Sequence edits in an antibody Fv against a Geobacteraceae acyl carrier protein

Target, acyl carrier protein from Geobacteraceae: MNREQISAEFGEILSSLLPGCGPVFGADQHLQRDLGLDSTQFVQLVVACEQRFDLQVSDAEILRLRTVGDCIAYLCRQRGV

Starting Fv, with VH and VL each numbered sequentially: VH: EVQLVQSGAEVKKPGASVKVSCKASGYTFTSSEMHWVRQAPGQGLEWMGRIIIGSGDTNYAQKFQGRVTMTRDTSISTAYMELSRLRSDDTAVYYCARNRLDYWGQGTLVTVSS VL: QSVLTQPPSVSEAPRQRVTISCSGSSSFGDLSLVHWYQQLPGKAPKLLIYYINQRQAGVSDRFSGSKSGTSASLAISGLQSEDEADYYCAALHLSIDAYVFGGGTKLTVL

Co-folded model of the target and the binder:
Amino acid sequence: MNREQISAEFGEILSSLLPGCGPVFGADQHLQRDLGLDSTQFVQLVVACEQRFDLQVSDAEILRLRTVGDCIAYLCRQRGV
Amino acid sequence: EVQLVQSGAEVKKPGASVKVSCKASGYTFTSSEMHWVRQAPGQGLEWMGRIIIGSGDTNYAQKFQGRVTMTRDTSISTAYMELSRLRSDDTAVYYCARNRLDYWGQGTLVTVSS
Amino acid sequence: QSVLTQPPSVSEAPRQRVTISCSGSSSFGDLSLVHWYQQLPGKAPKLLIYYINQRQAGVSDRFSGSKSGTSASLAISGLQSEDEADYYCAALHLSIDAYVFGGGTKLTVL
């Protein structure tokens, strides 16, 4: 799985939580400030990513995932991309 | 099935050190974190610190900085916590717990008495 | 003392519902990563709820979690005598990069 595939899968997940948005998102878009995710939607995003990519995100890493780009970069690092 | 199996109970004198082991099985040890949490008799849970197993990077609660050392041996899937300069108020059950503290070891009673 | 505040005890009759609160100070930040643990006497803690409202595998649906403002809550419905335990909330405190536990709540089923 390459970076483009990871980005596309992430965009699908995020789009499912934000009706009328996506599935293509800018890397600089802030999840809370720009896309309006509340705390519940944010943890739903994390849980969905854990399931889709078969990984467990540490709590310390979760608190550093602020933008779309942060999330994609993290997923790529976990996959060795 | 995830299992964390800790070393047995210890009795120590003040000023000594204790090293507790936690052997992991049933998951990929090197892709995880290990936390150490203690509980004094009749008291609540107290987070001591964690080690990122893959890198060996540690972070300790300020209260234990300078007295605690967390290590691991990836060849035997085992994490360690060493607490030095023991005092009587270090008497507690010491737990290892992985990741978001989702699986816990059985606990190791460390009694510090003269 | 603890930056996560829980009531020291709660009690309720069998088959009823109880809630246990977990409040962070304003400096603690968002409680989105609150986890809830049950500790039976003489046992290691057991994860019940993670990330506010996600139920751990094998945990009864009588347990649920929620958040409102700076407070998170664990709810237990259909109370049974086996629910008598200590309950802890925990969260990562980002500014000190450390897990923090609440002081714990002893649940008594009368």
């Amino acid at each position: 799985m390459n970076r483009e595939q990871i980005s596309a899968e992430f965009g699908e997940i995020l789009s499912s939580l934000l009706p009328g948005c996506g599935p293509v998102f800018g890397a600089d878009q802030h999840l809370q400030r720009d896309l309006g995710l509340d705390s519940t939607q944010f943890v739903q995003l994390v849980v969905a990513c854990e399931q889709r990519f078969d990984l467990q995100v540490s709590d310390a890493e979760i608190l550093r995932l602020r933008t779309v780009g942060d999330c994609i970069a993290y997923l790529c690092r976990q996959r060795g991309v | 099935e995830v299992q964390l199996v800790q070393s047995g109970a210890e009795v120590k004198k003040p000023g000594a050190s204790v090293k507790v082991s936690c052997k992991a099985s049933g998951y990929t040890f090197t892709s995880s974190e290990m936390h150490w949490v203690r509980q004094a008799p009749g008291q609540g849970l107290e987070w001591m610190g964690r080690i990122i197993i893959g890198s060996g990077d540690t972070n300790y609660a300020q209260k234990f900085q300078g007295r605690v050392t967390m290590t691991r041996d990836t060849s035997i899937s085992t994490a360690y916590m060493e607490l030095s300069r023991l005092r009587s108020d270090d008497t507690a059950v010491y737990y290892c717990a992985r990741n978001r503290l989702d699986y816990w070891g059985q606990g190791t009673l460390v009694t510090v008495s003269s | 003392q603890s930056v996560l505040t829980q009531p020291p005890s709660v009690s309720e009759a069998p088959r009823q519902r109880v809630t246990i609160s977990c409040s962070g100070s304003s400096s603690f930040g968002d409680l989105s990563l609150v986890h809830w643990y049950q500790q039976l006497p003489g046992k290691a803690p057991k994860l019940l709820i993670y990330y506010i409202n996600q139920r751990q595998a094998g945990v009864s649906d009588r347990f649920s979690g929620s958040k409102s403002g700076t407070s998170a809550s664990l709810a237990i419905s259909g109370l049974q005598s086996e629910d008598e335990a200590d309950y802890y909330c925990a969260a990562l405190h980002l500014s000190i990069d450390a897990y923090v536990f609440g002081g714990g709540t002893k649940l008594t089923v009368l």

All structures and outcomes were computed, and none was confirmed by experiment.

Mutant 1. VH Asn99 to Leu was predicted to make the Fv a tighter binder and was retained. Asparagine had hydrogen-bonded to target Gln56, whereas leucine lay against both Gln56 and Ser58. The broader packing presumably outweighed the lost bond.

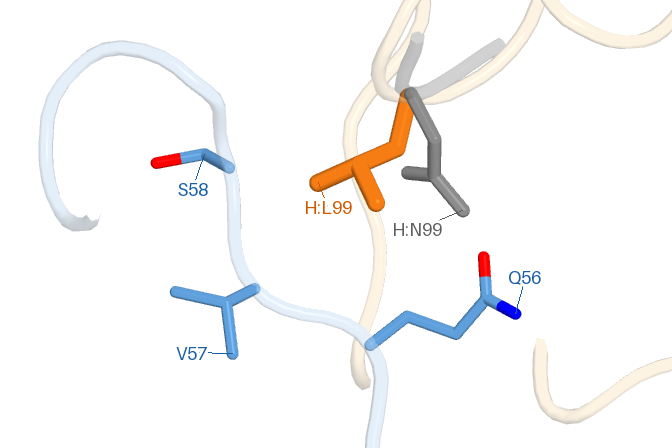
VH Asn99 (gray) to Leu (orange), with target Gln56, Val57 and Ser58 (blue). These views use one predicted model apiece and draw its polar contacts as dashes; the discussion ignores those that don't recur across predictions.

Mutant 2. Following VL Leu33 to Phe and VL Tyr51 to Arg, the Fv was expected to bind more tightly, and both edits entered the parent sequence. Phenylalanine additionally reached target Phe42 and Val43. Arginine gave up some hydrophobic packing but bonded to the target Val57 backbone and replaced a hydrogen bond to Glu50 with a salt bridge. Neither edit was tested alone.

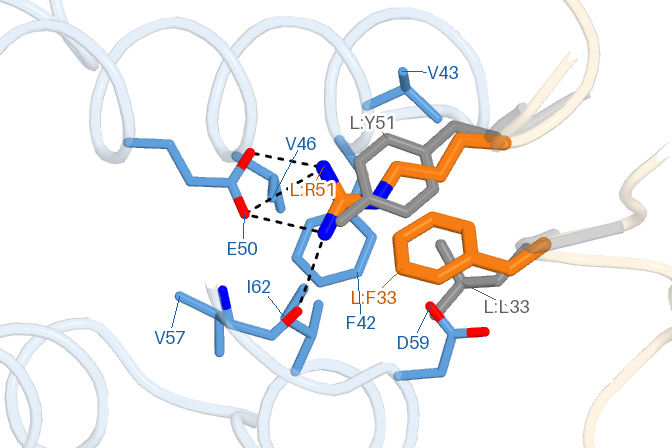
VL Leu33 to Phe and Tyr51 to Arg, with target Phe42, Val43, Glu50 and Val57.

Mutant 3. VL Tyr99 to Trp gave a weaker predicted binder and was discarded. Tryptophan still touched target Asp59 but lacked tyrosine's hydrogen bond, and VL Arg51 lost its backbone bond. The larger ring may have disturbed its surroundings.

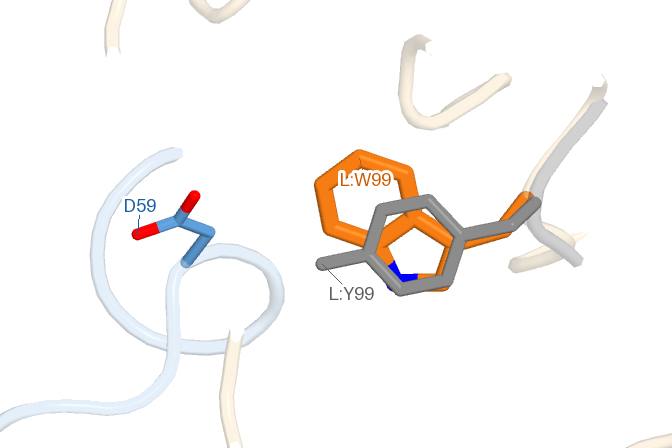
VL Tyr99 to Trp, with target Asp59.

Mutant 4. Judged against the parent sequence, VL Ser32 to Gly with VL Asp97 to Asn diminished predicted binding and was dropped. Only marginal contacts with target Leu63 and Arg64 disappeared, so added loop flexibility or the loss of charge near Arg64 may have mattered.

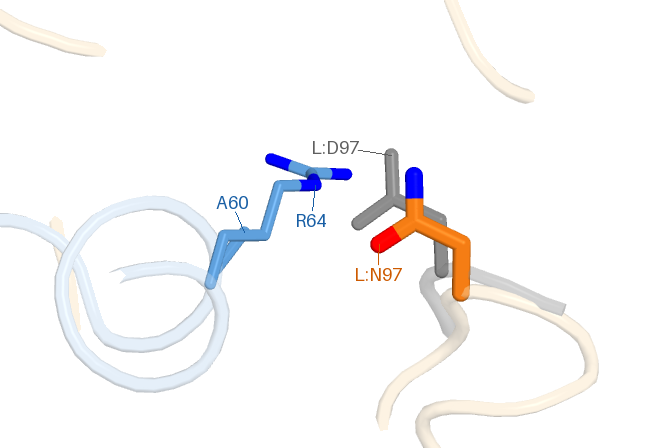
VL Asp97 to Asn, with target Ala60 and Arg64.

Mutant 5. VL Gln54 to Leu made the modelled Fv a looser binder and was not kept. Glutamine had rested on target Val43 and Val47, but leucine reached only Val43, and VL Phe33 lost contact with target Leu63. Added hydrophobicity apparently did not compensate.

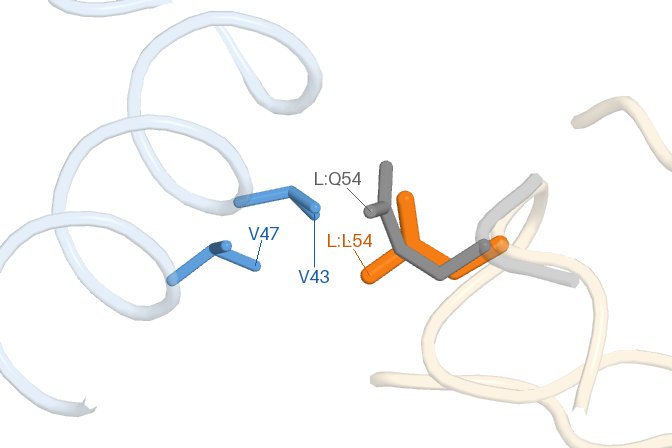
VL Gln54 to Leu, with target Val43 and Val47.

Mutant 6. After VH Arg100 to Asn and VL Ser32 to Pro, predicted binding tightened, and both were carried forward. Arginine had only grazed the target, while the shorter asparagine hydrogen-bonded to the backbone of its Val57 and Asp59 and packed against Ser58 and Asp59. Proline settled onto target Leu63, and VH Asp102 gained a bond to target Gln56. Either edit could have contributed.

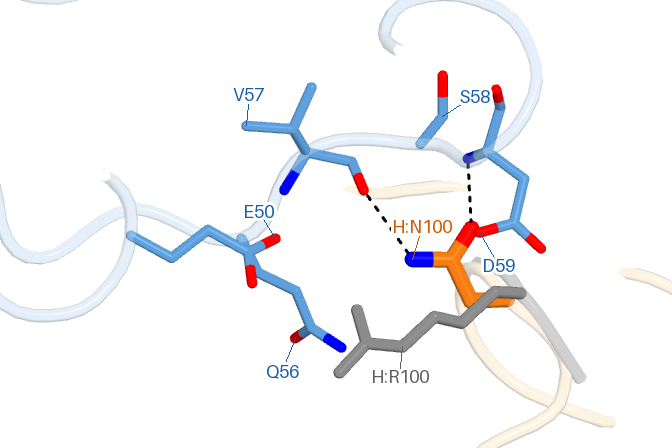
VH Arg100 to Asn, with target Glu50 and Gln56 through Asp59.

Mutant 7. The combination of VH Asn100 to Gly with VL Phe33 to Trp, Leu92 to Thr and Tyr99 to Asn behaved in the model as a severely compromised binder and was rejected. Tryptophan added target Val46, but the other three positions all lost contact with Asp59. Removing the bonds from VH Asn100 to the target backbone was one plausible cause.

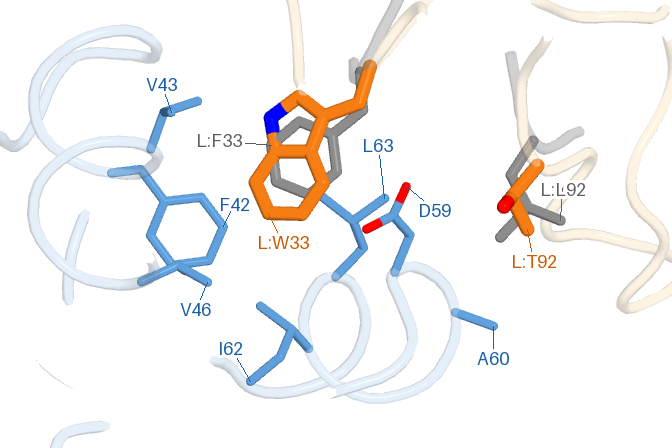
VL Phe33 to Trp and Leu92 to Thr, with target Val46, Asp59 and Ala60.

Mutant 8. Relative to the parent sequence, VH Asp102 to Tyr with VL Tyr99 to Pro reduced computed affinity and was set aside. These positions lost their hydrogen bonds to target Gln56 and Asp59, respectively. New bonds elsewhere, including a salt bridge from VL Asp97 to target Arg64, seemed insufficient to compensate.

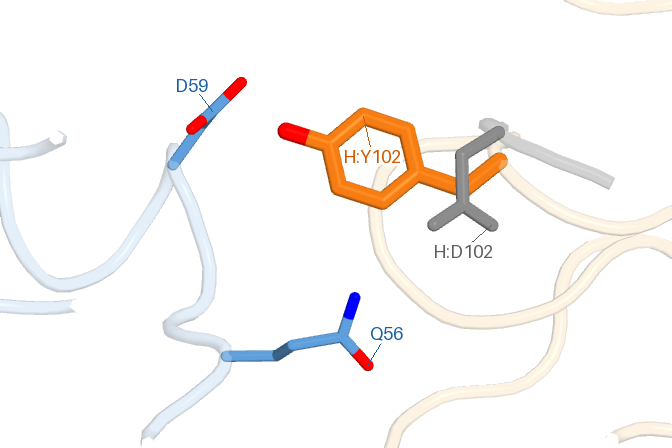
VH Asp102 to Tyr, with target Gln56 and Asp59.

Mutant 9. VL Tyr99 to Asn made predicted binding neither appreciably tighter nor looser, and tyrosine stayed. The hydrogen bond and packing with target Asp59 vanished, as did the bond from VH Asp102 to target Gln56. These contacts therefore appeared dispensable here.

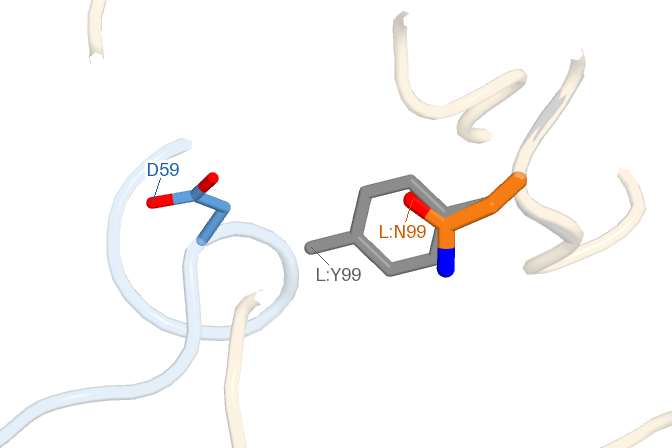
VL Tyr99 to Asn, with target Asp59.

Mutant 10. Following VH Leu99 to Asn and Asn100 to Arg, plus VL Phe33 to Leu and Arg51 to Tyr, the Fv was expected to bind far less tightly, and these reversions were discarded. VH Arg100 took over the salt bridge to target Glu50, but the bonds to the Val57 and Asp59 backbone were gone, suggesting that charge pairing alone was not enough.

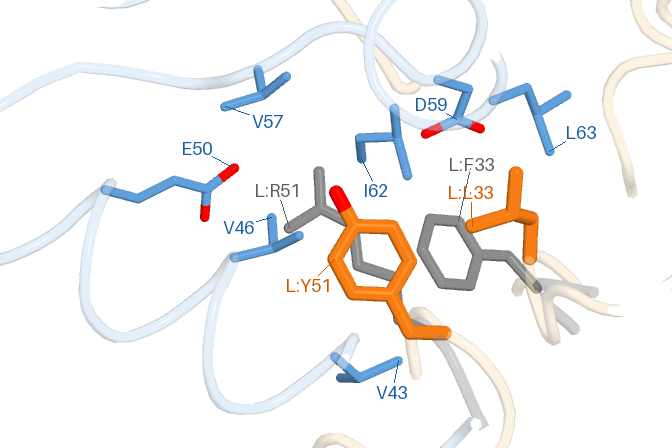
VL Arg51 to Tyr and Phe33 to Leu, with target Val43, Glu50, Val57 and Ile62.

Mutant 11. VL Phe33 to Glu with VL Leu94 to Trp yielded a much poorer predicted binder and was rejected. Glutamate shed most of the ring's hydrophobic contacts and placed a negative charge beside target Asp59, probably repelling it. Tryptophan merely brushed target Leu63, where leucine had engaged both Leu63 and Arg64.

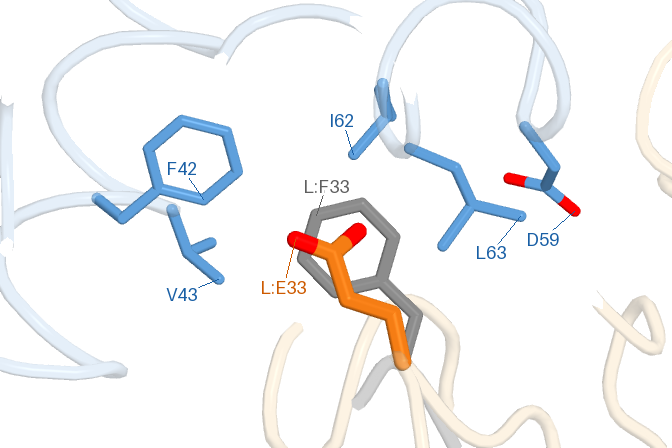
VL Phe33 to Glu, with target Phe42, Asp59, Ile62 and Leu63.

Mutant 12. Judged against the parent sequence, VL Tyr50 to Glu with VL Arg51 to Ser sharply diminished predicted binding and was dropped. The framework tyrosine had made no stable contact, but arginine had paired with target Glu50 and Asp59. The mutant could not be placed reliably, so a charge mismatch with this acidic patch remained conjecture.

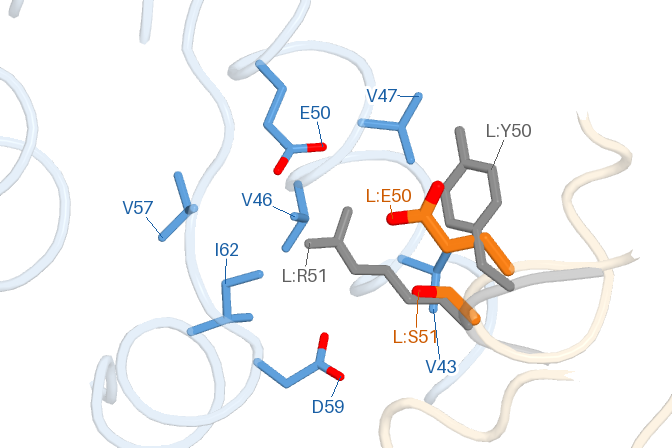
VL Tyr50 to Glu and Arg51 to Ser, overlaid on the parent pose, with target Glu50, Val57 and Asp59.

Mutant 13. VH Leu99 to His with VL Arg51 to His made the modelled Fv a far looser binder and was not retained. VH His99 preserved the packing on target Gln56 and Ser58. VL His51 hydrogen-bonded to target Asp59 but lost the salt bridges and the Val57 backbone bond, plausibly because histidine is shorter and largely uncharged.

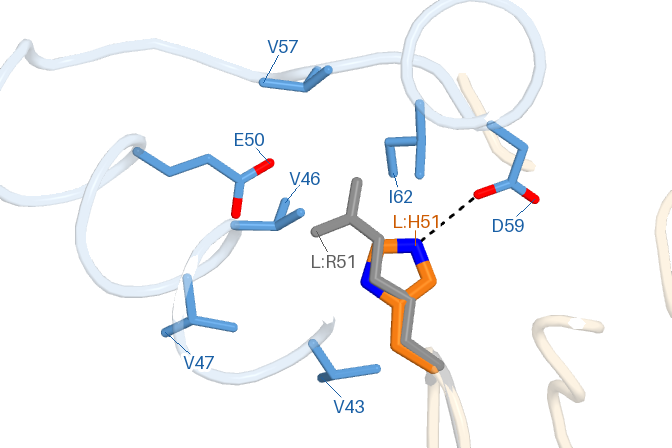
VL Arg51 to His, with target Glu50, Val57 and Asp59.

Mutant 14. After VH Asn100 to Gln with VL Phe33 to Val, Leu94 to Thr and Tyr99 to Phe, predicted binding was much weaker, and the parent sequence stood. The longer glutamine lost asparagine's backbone bonds, and valine no longer reached the target's hydrophobic residues. Threonine lost target Arg64, and phenylalanine lacked the hydroxyl that had bonded to Asp59. The losses may have been cumulative.

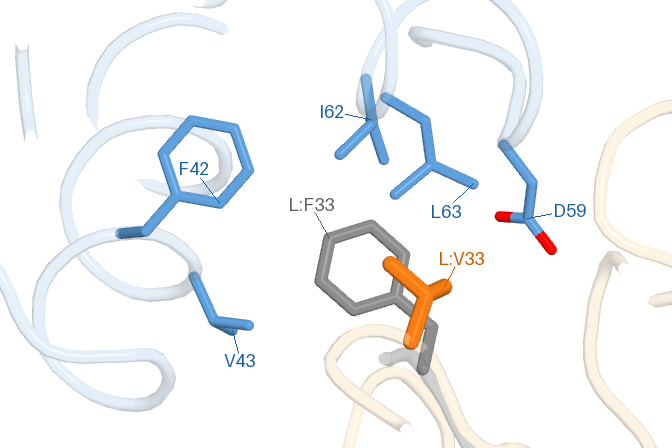
VL Phe33 to Val, with target Phe42, Val43, Asp59, Ile62 and Leu63.

Mutant 15. The Fv carrying VL Pro32 to Gly and VL Tyr99 to Met behaved as a compromised binder in the model and was discarded. The two positions lost contact with target Leu63 and Asp59, respectively. Since mutant 9 had tolerated losing the tyrosine, proline's packing or rigidity was the likelier factor.

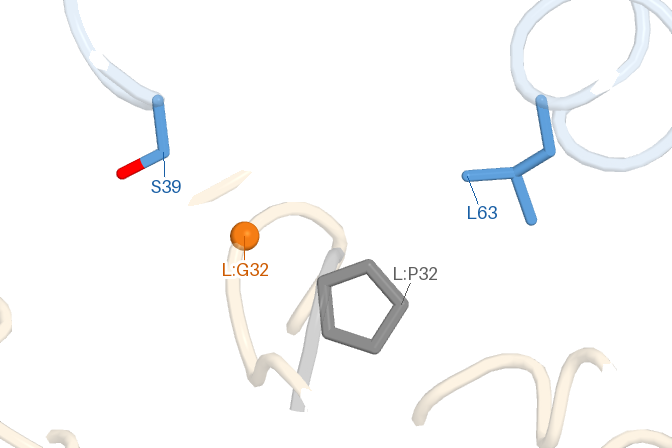
VL Pro32 to Gly, with target Ser39 and Leu63.

Mutant 16. Compared with the parent sequence, VH Ser55 to Asn with VL Phe33 to Leu, Gln54 to Leu and Leu92 to Phe improved predicted binding, and all were kept. VL Phe92 added target Leu63 to that position's contacts with Asp59 and Ala60, VL Ile52 met target Ser39, and VL Asp97 paired with target Arg64. These gains perhaps outweighed the reduced packing at VL 33 and 54, lost bonds to target Gln56, and the lost salt bridge from VL Arg51 to target Asp59. VH 55 made no lasting contact before or after. No single edit could be credited, and VL Leu54 alone had been unfavorable in mutant 5.

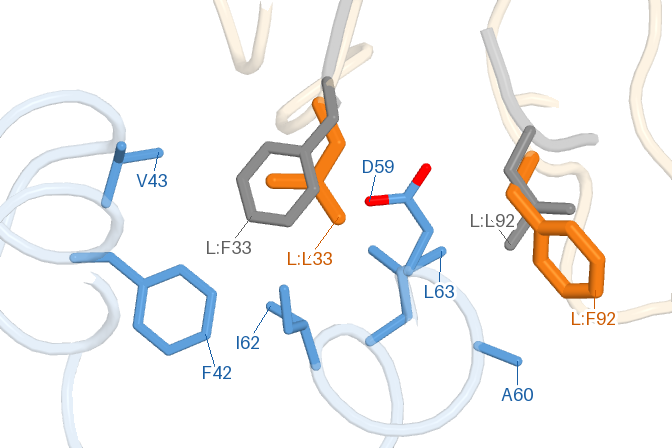
VL Phe33 to Leu and Leu92 to Phe, with target Phe42, Asp59, Ala60 and Leu63.

Mutant 16 was the best design overall, with far stronger predicted binding than the starting Fv: VH: EVQLVQSGAEVKKPGASVKVSCKASGYTFTSSEMHWVRQAPGQGLEWMGRIIIGNGDTNYAQKFQGRVTMTRDTSISTAYMELSRLRSDDTAVYYCARLNLDYWGQGTLVTVSS VL: QSVLTQPPSVSEAPRQRVTISCSGSSSFGDLPLVHWYQQLPGKAPKLLIYRINLRQAGVSDRFSGSKSGTSASLAISGLQSEDEADYYCAAFHLSIDAYVFGGGTKLTVL

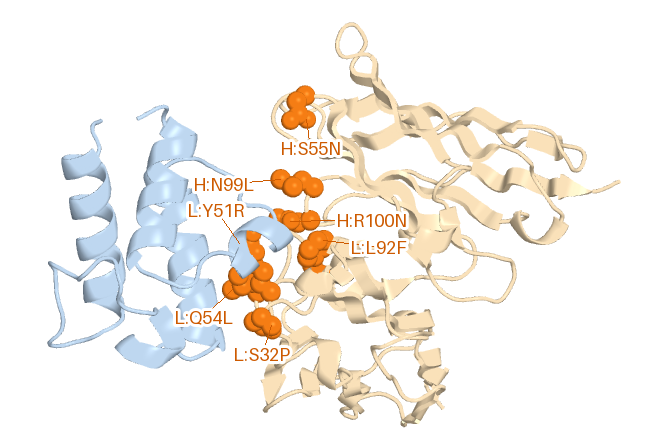
The final complex, with the target pale blue, the Fv pale orange and side chains differing from the start as orange spheres.

The predictions favored polar recognition of the target's acidic residues and backbone, flanked by hydrophobic packing. VL 51 was best served by a long, positive arginine reaching target Glu50 and the Val57 backbone, and VH 100 by a short amide bonding to the backbone of target Val57 and Asp59. Leucine at VH 99, the only gain shown by a single edit, suited target Gln56 and Ser58. Nonpolar VL Pro32, Leu33, Phe92 and Leu94 gathered around target Leu63, while acidic VL Asp97 complemented target Arg64. VL 33 accepted leucine or phenylalanine, depending on context.

The predictions disfavored tryptophan at VL 99, although tyrosine's contacts there were not essential. They also disfavored combinations placing glutamate or valine at VL 33, glycine at VL 32, or substitutes for VL Arg51 or VH Asn100.